# Reading a ZapA minibinder, side chain by side chain

ZapA is a bacterial cell division protein, here from Pseudomonadota, that helps organize the FtsZ ring. The site considered here is mostly helical, combining a largely polar stretch early in the chain with a long, leucine-rich helix near the C-terminus.

Target sequence: MAQPNTVNVTILDKSYQVACPPEQKADLVTSANYLDSQMRSIRDTGKVIGLERIAVMAALNISYELLRATRTDGETALASTENADSEAAFRSLNNKLEEALHKLRQIEIS

Starting design, a two-helix minibinder of 73 residues: SELERKLARLRELKVEYLRDSALTGDLMERAIRSGSPVLFGMMKAHFKEYQRVMREFEEILAEAQRLKAAENN

Predicted starting complex, target first:
């Protein structure tokens, strides 16, 4: 019988069962999705061959990001200002995405 | 044709583009809610990846638009 404190996550189309307290499931799913995105990005470069090598490169990237976040230090509780700037930048990029997809559709139907 | 190859590539990138947008939004929401430096770090790194994919998409899109305009002349 499966443990009640587990969650299944999918990474590069493979399923993994991971021990996880119920209150941490959302964060674990978010982490798995992030890892999956990193691994797909590395795979799509075509420069890294094999699941193991792709996973190691993703882990190194994530480890480096963690080190940098710790080093700019607890100041990454970076002020509400940085949160507002990040949200604005994200919104701007999403607007560009929608515009770009619209342009693609126009080419496709013309 | 060259235009058809560009469009095929754009459709492949579209999948990545939409996924990167969704993941970045999820990471941002959770990072802000939790105050977690780890989640903010992950969000920032993925945002750079999203920007990189977006730039490739826009470059190829501009090429496709130019090719389409040339066909219409």
């Amino acid at each position: 019988m499966a443990q009640p404190n587990t969650v299944n996550v999918t990474i590069l189309d493979k399923s993994y069962q991971v021990a996880c307290p119920p209150e941490q499931k959302a964060d674990l799913v978010t982490s798995a999705n992030y890892l999956d995105s990193q691994m797909r990005s590395i795979r799509d470069t075509g420069k890294v061959i094999g699941l193991e090598r792709i996973a190691v490169m993703a882990a190194l990237n994530i480890s480096y990001e963690l080190l940098r976040a710790t080093r700019t230090d607890g100041e990454t509780a970076l002020a509400s200002t940085e949160n507002a700037d990040s949200e604005a930048a994200f919104r701007s990029l999403n607007n560009k995405l929608e515009e770009a997809l619209h342009k693609l559709r126009q080419i496709e139907i013309s | 044709s060259e235009l058809e190859r560009k469009l095929a590539r754009l459709r492949e990138l579209k999948v990545e583009y939409l996924r990167d947008s969704a993941l970045t939004g999820d990471l941002m929401e959770r990072a802000i809610r939790s105050g977690s430096p780890v989640l903010f770090g992950m969000m920032k790194a993925h945002f750079k990846e999203y920007q990189r994919v977006m730039r490739e998409f826009e470059e190829i899109l501009a090429e496709a638009q130019r090719l389409k305009a040339a066909e219409n002349n």

Every structure and binding outcome here is computed, and none is measured. Each variant makes one or more swaps in the working design, meaning the best binder so far.

## 1. M42K

Q: In the binder's second helix, M42 rests against ZapA's Y34. How does M42K alter the interaction?

A: The predicted interaction is diminished, and no reliable pose emerges. A charged lysine probably suits the aromatic ring less well than methionine does.

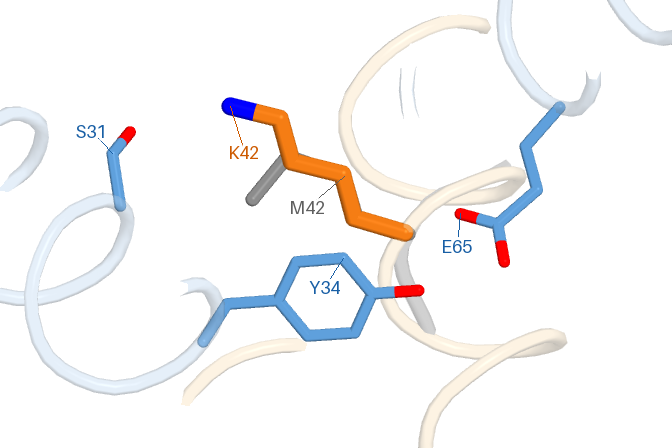
M42K overlaid on the earlier pose, with the old side chain gray, the new one orange and ZapA's S31, Y34 and E65 blue. Throughout, dashed lines are the polar contacts of just the one model drawn; the description keeps to bonds found in a majority of the models.

## 2. R19S

Q: R19, in the binder's first helix, forms a salt bridge with ZapA's D36 but lies near its like-charged R40. How does R19S stack up against the working design?

A: Behind it on predicted binding. Serine makes no lasting contact, suggesting that the bridge is worth more than the repulsion costs.

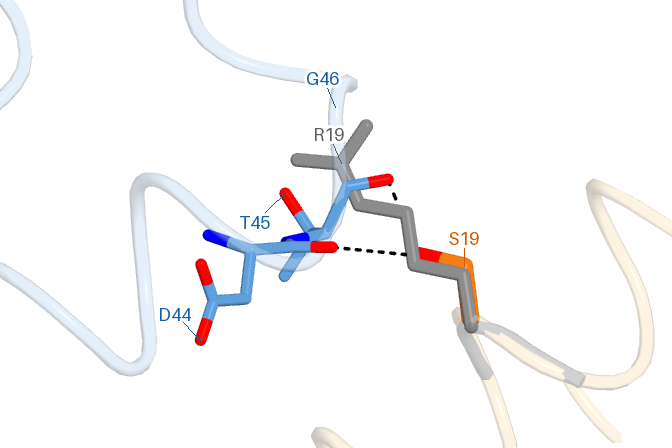
R19S in the variant's pose, with ZapA's D44, T45 and G46.

## 3. K68T

Q: Late in the binder's second helix, K68 hydrogen-bonds to the backbone of ZapA's S110. What verdict does K68T get?

A: Unfavourable; predicted binding goes down. The pose is uncertain, but threonine may be too short to reach that backbone.

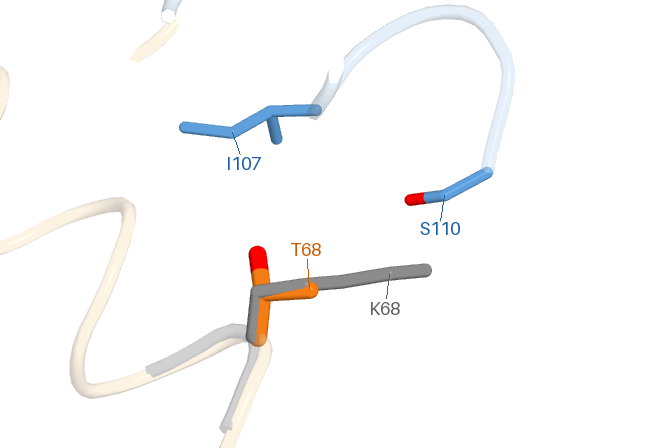
K68T overlaid on the earlier pose, with ZapA's I107 and S110.

## 4. R30Y

Q: The binder's R30, in the first helix, touches ZapA's A26 and hydrogen-bonds to its T30. What does R30Y do to the interaction?

A: It weakens in the prediction, with no dependable placement for the binder. A rigid ring probably cannot mimic arginine's flexible, polar reach.

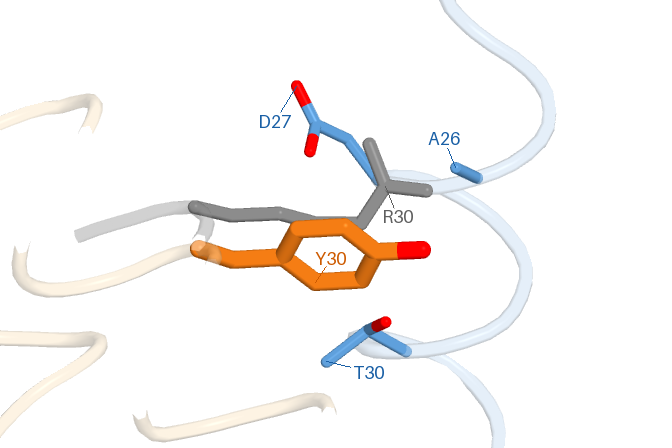
R30Y beside ZapA's A26, D27 and T30.

## 5. E16W/Y17F

Q: In the binder's first helix, E16 sits near ZapA's like-charged D44, and Y17 leans on ZapA's L97. How does E16W/Y17F compare with the working design?

A: It falls behind in modelled binding. Tryptophan finds no steady partner, while phenylalanine still meets ZapA's L97, now joined by the binder's M54. The binder's S21 loses its hydrogen bond to ZapA's N94, a plausible cost that cannot be assigned to either swap alone.

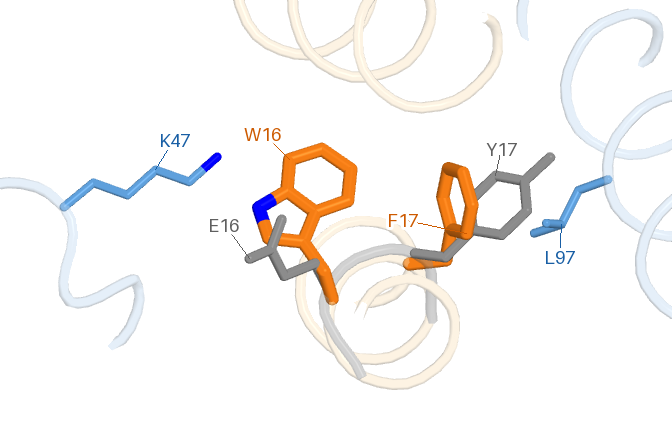
E16W/Y17F in the variant's pose, with ZapA's K47 and L97.

## 6. L7S

Q: Early in the binder's first helix, L7 lies against ZapA's I107. What is the verdict on L7S?

A: Strongly unfavourable; predicted binding drops sharply. No pose can be trusted, but small, polar serine probably leaves a hole in the hydrophobic packing.

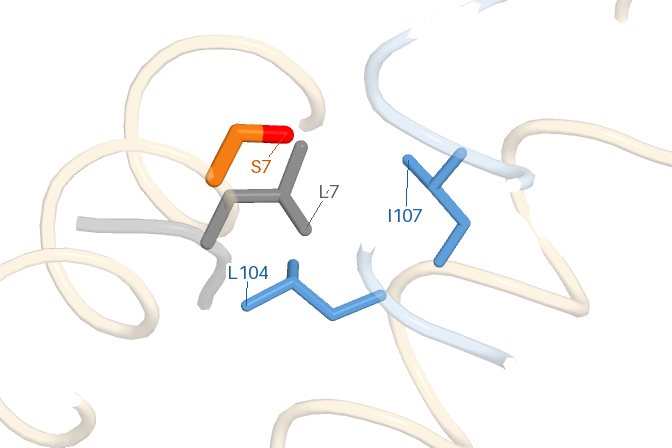
L7S beside ZapA's L104 and I107.

## 7. L61V/K68T

Q: On the binder's second helix, L61 nestles among ZapA's A100, K103 and L104, while K68 reaches ZapA's S110. How does L61V/K68T change the interaction?

A: The computed interaction is greatly diminished, and the pose is unresolved. K68T alone does less harm, so the shorter, branched valine likely adds a packing penalty.

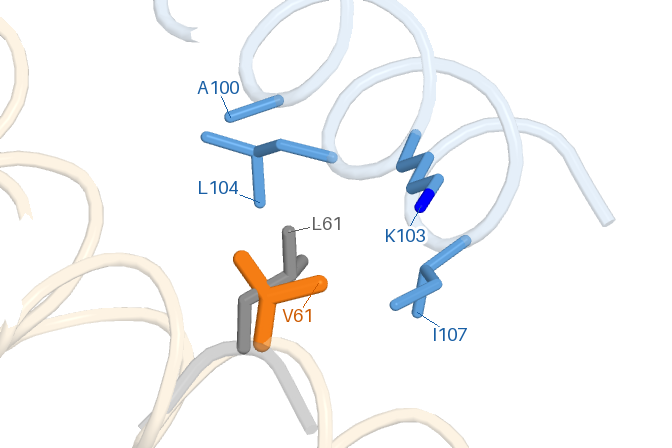
L61V overlaid on the earlier pose, with ZapA's A100, K103, L104 and I107.

## 8. M28W

Q: The binder's M28, in the first helix, touches ZapA's S86, E87 and F90. Where does M28W rank against the working design?

A: Below it on expected binding. Without a reliable pose the cause is unclear, though tryptophan may be too bulky here.

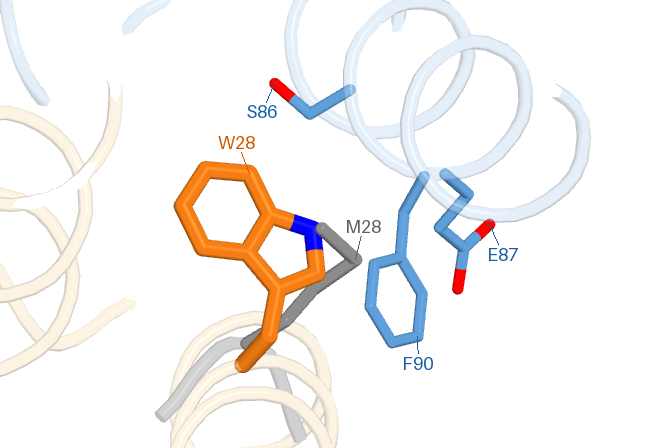
M28W overlaid on the earlier pose, with ZapA's S86, E87 and F90.

## 9. L7W

Q: Returning to the binder's L7 and its contact with ZapA's I107, what verdict does L7W earn?

A: Very unfavourable; modelled binding falls steeply, leaving no convincing pose. With both serine and tryptophan faring badly, this position seems to need a medium-sized hydrophobic side chain.

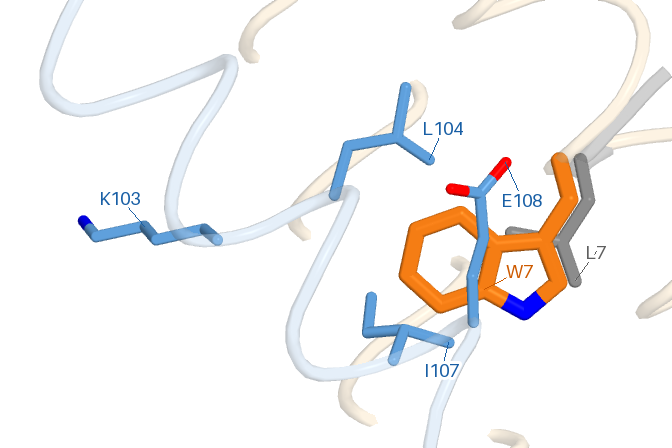
L7W overlaid on the earlier pose, with ZapA's K103, L104, I107 and E108.

## 10. I32K

Q: Late in the binder's first helix, I32 rests on ZapA's N83 and E87. How does I32K affect the interaction?

A: The predicted interaction is enhanced, and this becomes the working design. Lysine forms a salt bridge with ZapA's E87, likely a better match for an acidic surface than isoleucine. Elsewhere, the binder's E16 and D20 gain bridges to ZapA's R40, although binder M28 leaves ZapA's S86.

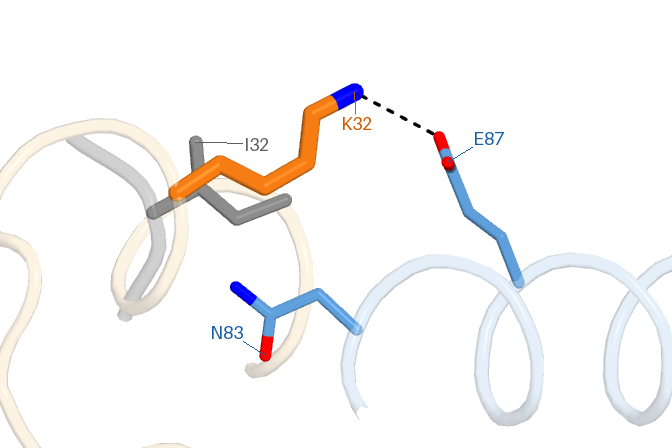
I32K beside ZapA's N83 and E87.

## 11. D20G

Q: Midway along the binder's first helix, D20 now pairs with ZapA's R40. How does D20G measure up to the working design?

A: It trails on predicted binding. Glycine holds no contact, and the binder's E16 and E49 also lose their bridges to that arginine. The aspartate may anchor a charge network, and glycine may loosen the helix too.

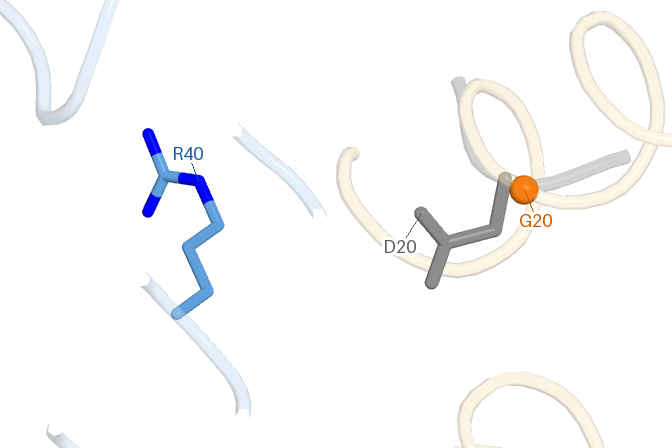
D20G beside ZapA's R40.

## 12. D26L

Q: The binder's D26, in the first helix, hydrogen-bonds to ZapA's T30. How should D26L be judged?

A: Highly unfavourable; computed binding goes far down. The binder shifts, leucine meets ZapA's M57, and binder E16 and D20 lose their bridges to ZapA's R40. The original hydrogen bond, which leucine's side chain cannot make, probably helps align the binder.

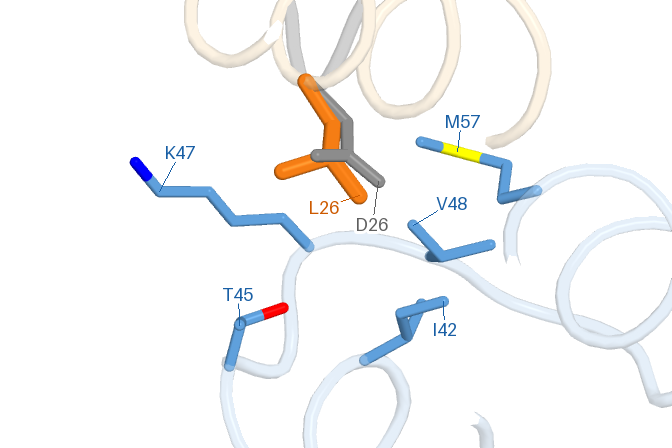
D26L in the variant's pose, with ZapA's I42, V48 and M57 among the residues shown.

## 13. H46A

Q: H46, in the binder's second helix, touches ZapA's Y34 and hydrogen-bonds to its S37. How does H46A alter the interaction?

A: It strengthens in the prediction, so H46A joins I32K in the working design. Alanine only grazes ZapA's S37, but the binder's E16, L23 and E49 settle against ZapA's R40, Y34 and S37, respectively. Removing bulk may allow a closer fit that outweighs the lost bond.

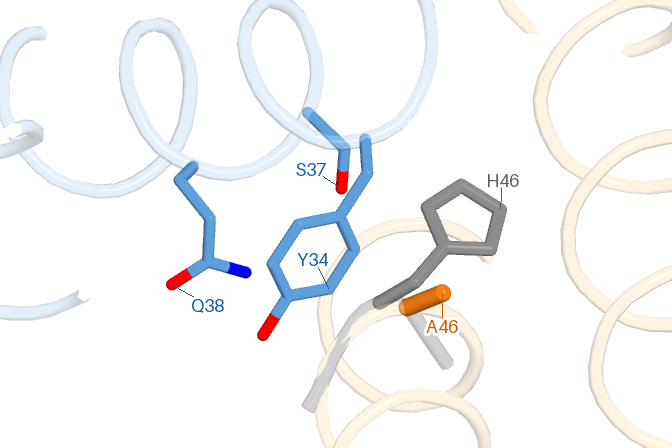
H46A beside ZapA's Y34, S37 and Q38.

## 14. K14L/V53Q

Q: The binder's first-helix K14 lies along ZapA's L101, and its second-helix V53 brushes ZapA's R40. How does K14L/V53Q stack up?

A: Far behind the working design on predicted binding. There is no dependable pose to explain why, and neither swap is tested alone.

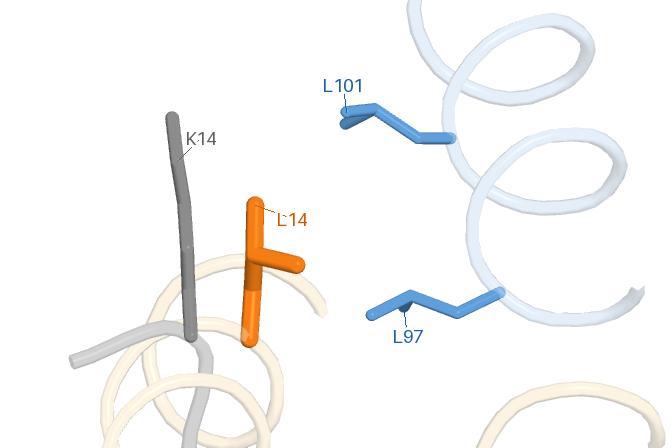
K14L beside ZapA's L97 and L101.

## 15. M42R

Q: The binder's M42 still rests on ZapA's Y34. What is the verdict on M42R?

A: Strongly unfavourable; expected binding plunges. The binder moves, arginine merely skims ZapA's N61, and salt bridges to ZapA's D36 and R40 are lost. Together with M42K, this suggests that positive charge is unwelcome here.

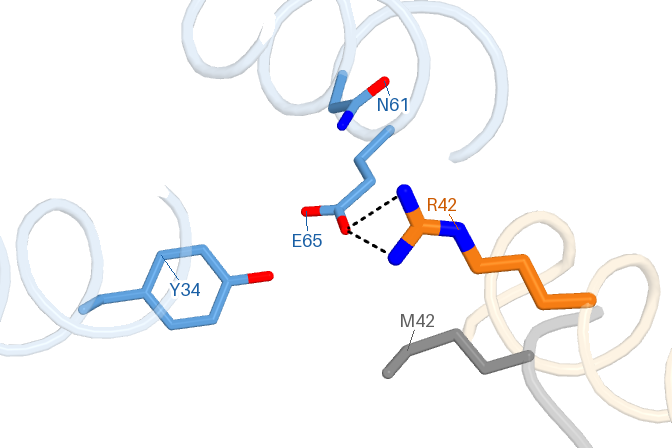
M42R beside ZapA's Y34, N61 and E65.

## 16. Y17S/M28I

Q: On the binder's first helix, Y17 touches ZapA's L97, and M28 touches ZapA's E87 and F90. What does Y17S/M28I do to the interaction?

A: The modelled interaction is enhanced, and both swaps enter the working design. Each new residue keeps those partners, while the binder's Q51 and F57 gain contact with ZapA's L93 and L97, respectively.

Smaller side chains may let the helices sit closer, though neither swap can take sole credit. The gain comes despite lost bridges to ZapA's R40 and K96, and despite binder E29 approaching ZapA's like-charged E87.

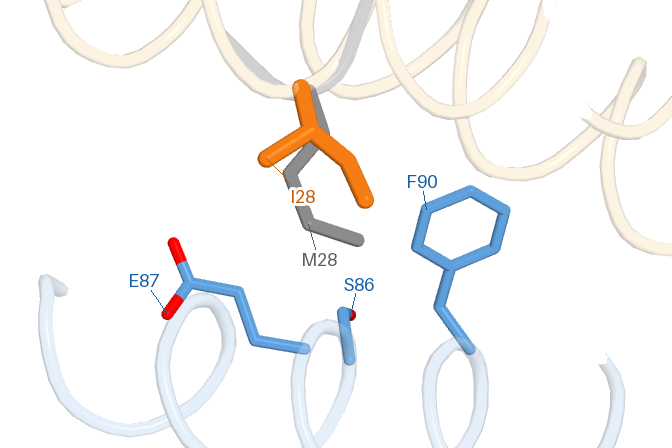
M28I beside ZapA's S86, E87 and F90.

## 17. R30H

Q: The binder's R30 now forms a salt bridge with ZapA's D27 and a hydrogen bond with its T30. How does R30H compare with the working design?

A: It ranks lower on predicted binding. Histidine keeps only a hydrogen bond to ZapA's D27, although binder E16 regains its bridge to ZapA's R40. Shorter and mostly neutral, histidine probably cannot serve both of arginine's partners.

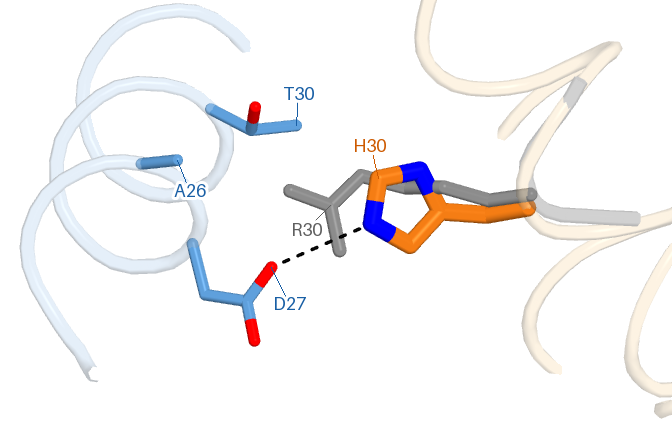
R30H beside ZapA's A26, D27 and T30.

## 18. Q65E

Q: In the binder's second helix, Q65 leans on ZapA's I107. What verdict does Q65E get?

A: Unfavourable; computed binding declines. Glutamate keeps the contact, while the binder's distant V38 loses touch with ZapA's A69. The contacts offer little explanation, though charge beside a hydrophobic residue may be costly.

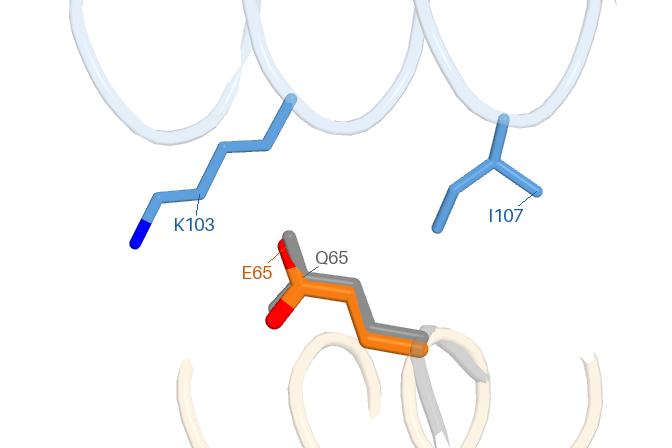
Q65E in the variant's pose, with ZapA's K103 and I107.

## 19. R30K/E58L

Q: The binder's R30 engages ZapA's D27 and T30, while its second-helix E58 just reaches ZapA's K96. How does R30K/E58L change the interaction?

A: The predicted interaction is much diminished. The binder repositions, leaving lysine without a steady partner and leucine grazing ZapA's A100. Bridges to ZapA's D36 and R40 disappear, while one forms to its K25. Losing arginine's forked hydrogen-bonding tip may contribute, but the two swaps cannot be separated.

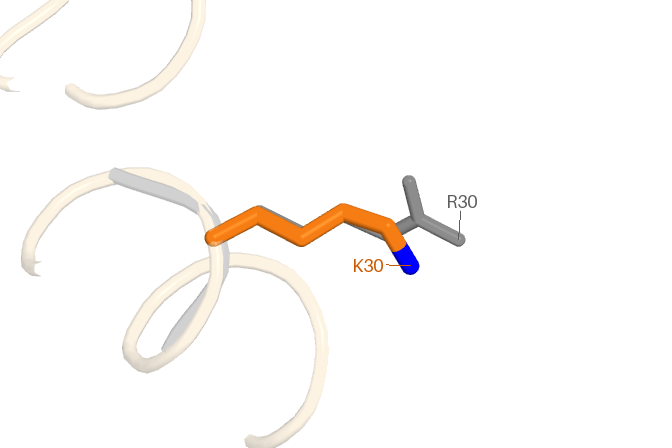
R30K in the variant's pose, with no ZapA residue near enough to show.

## What ZapA wants from a binder

The best design overall carries Y17S/M28I/I32K/H46A. It ranks far above the start on predicted binding, with a confidently modelled interface.

Final sequence: SELERKLARLRELKVESLRDSALTGDLIERAKRSGSPVLFGMMKAAFKEYQRVMREFEEILAEAQRLKAAENN

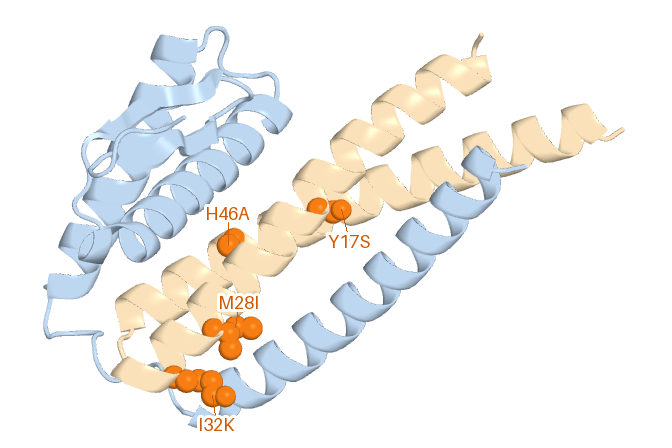
The final complex, with ZapA pale blue, the binder pale orange and side chains that differ from the start as orange spheres.

The predictions favor hydrophobic cover along ZapA's C-terminal helix, from F90 to L104, supplied by the binder's L10, F47, Y50, M54, F57 and L61. They also favor leucine at binder position 7, although it shows no clear target contact in the final model, and methionine at 42, against ZapA's Y34. Less bulk does well elsewhere on the binder: alanine at 46, and serine at 17 together with isoleucine at 28.

Around that packing, the predictions favor matched polar partners. The binder's R19, D20, R30 and K32 pair with ZapA's D36, R40, D27 and E87, respectively. Binder D26 hydrogen-bonds to ZapA's T30, while neutral Q65 and long K68 meet the end of ZapA's chain.

On the binder, the predictions argue against removing those polar partners, adding positive charge at 42 or negative charge at 65, and placing tryptophan at 7 or 28.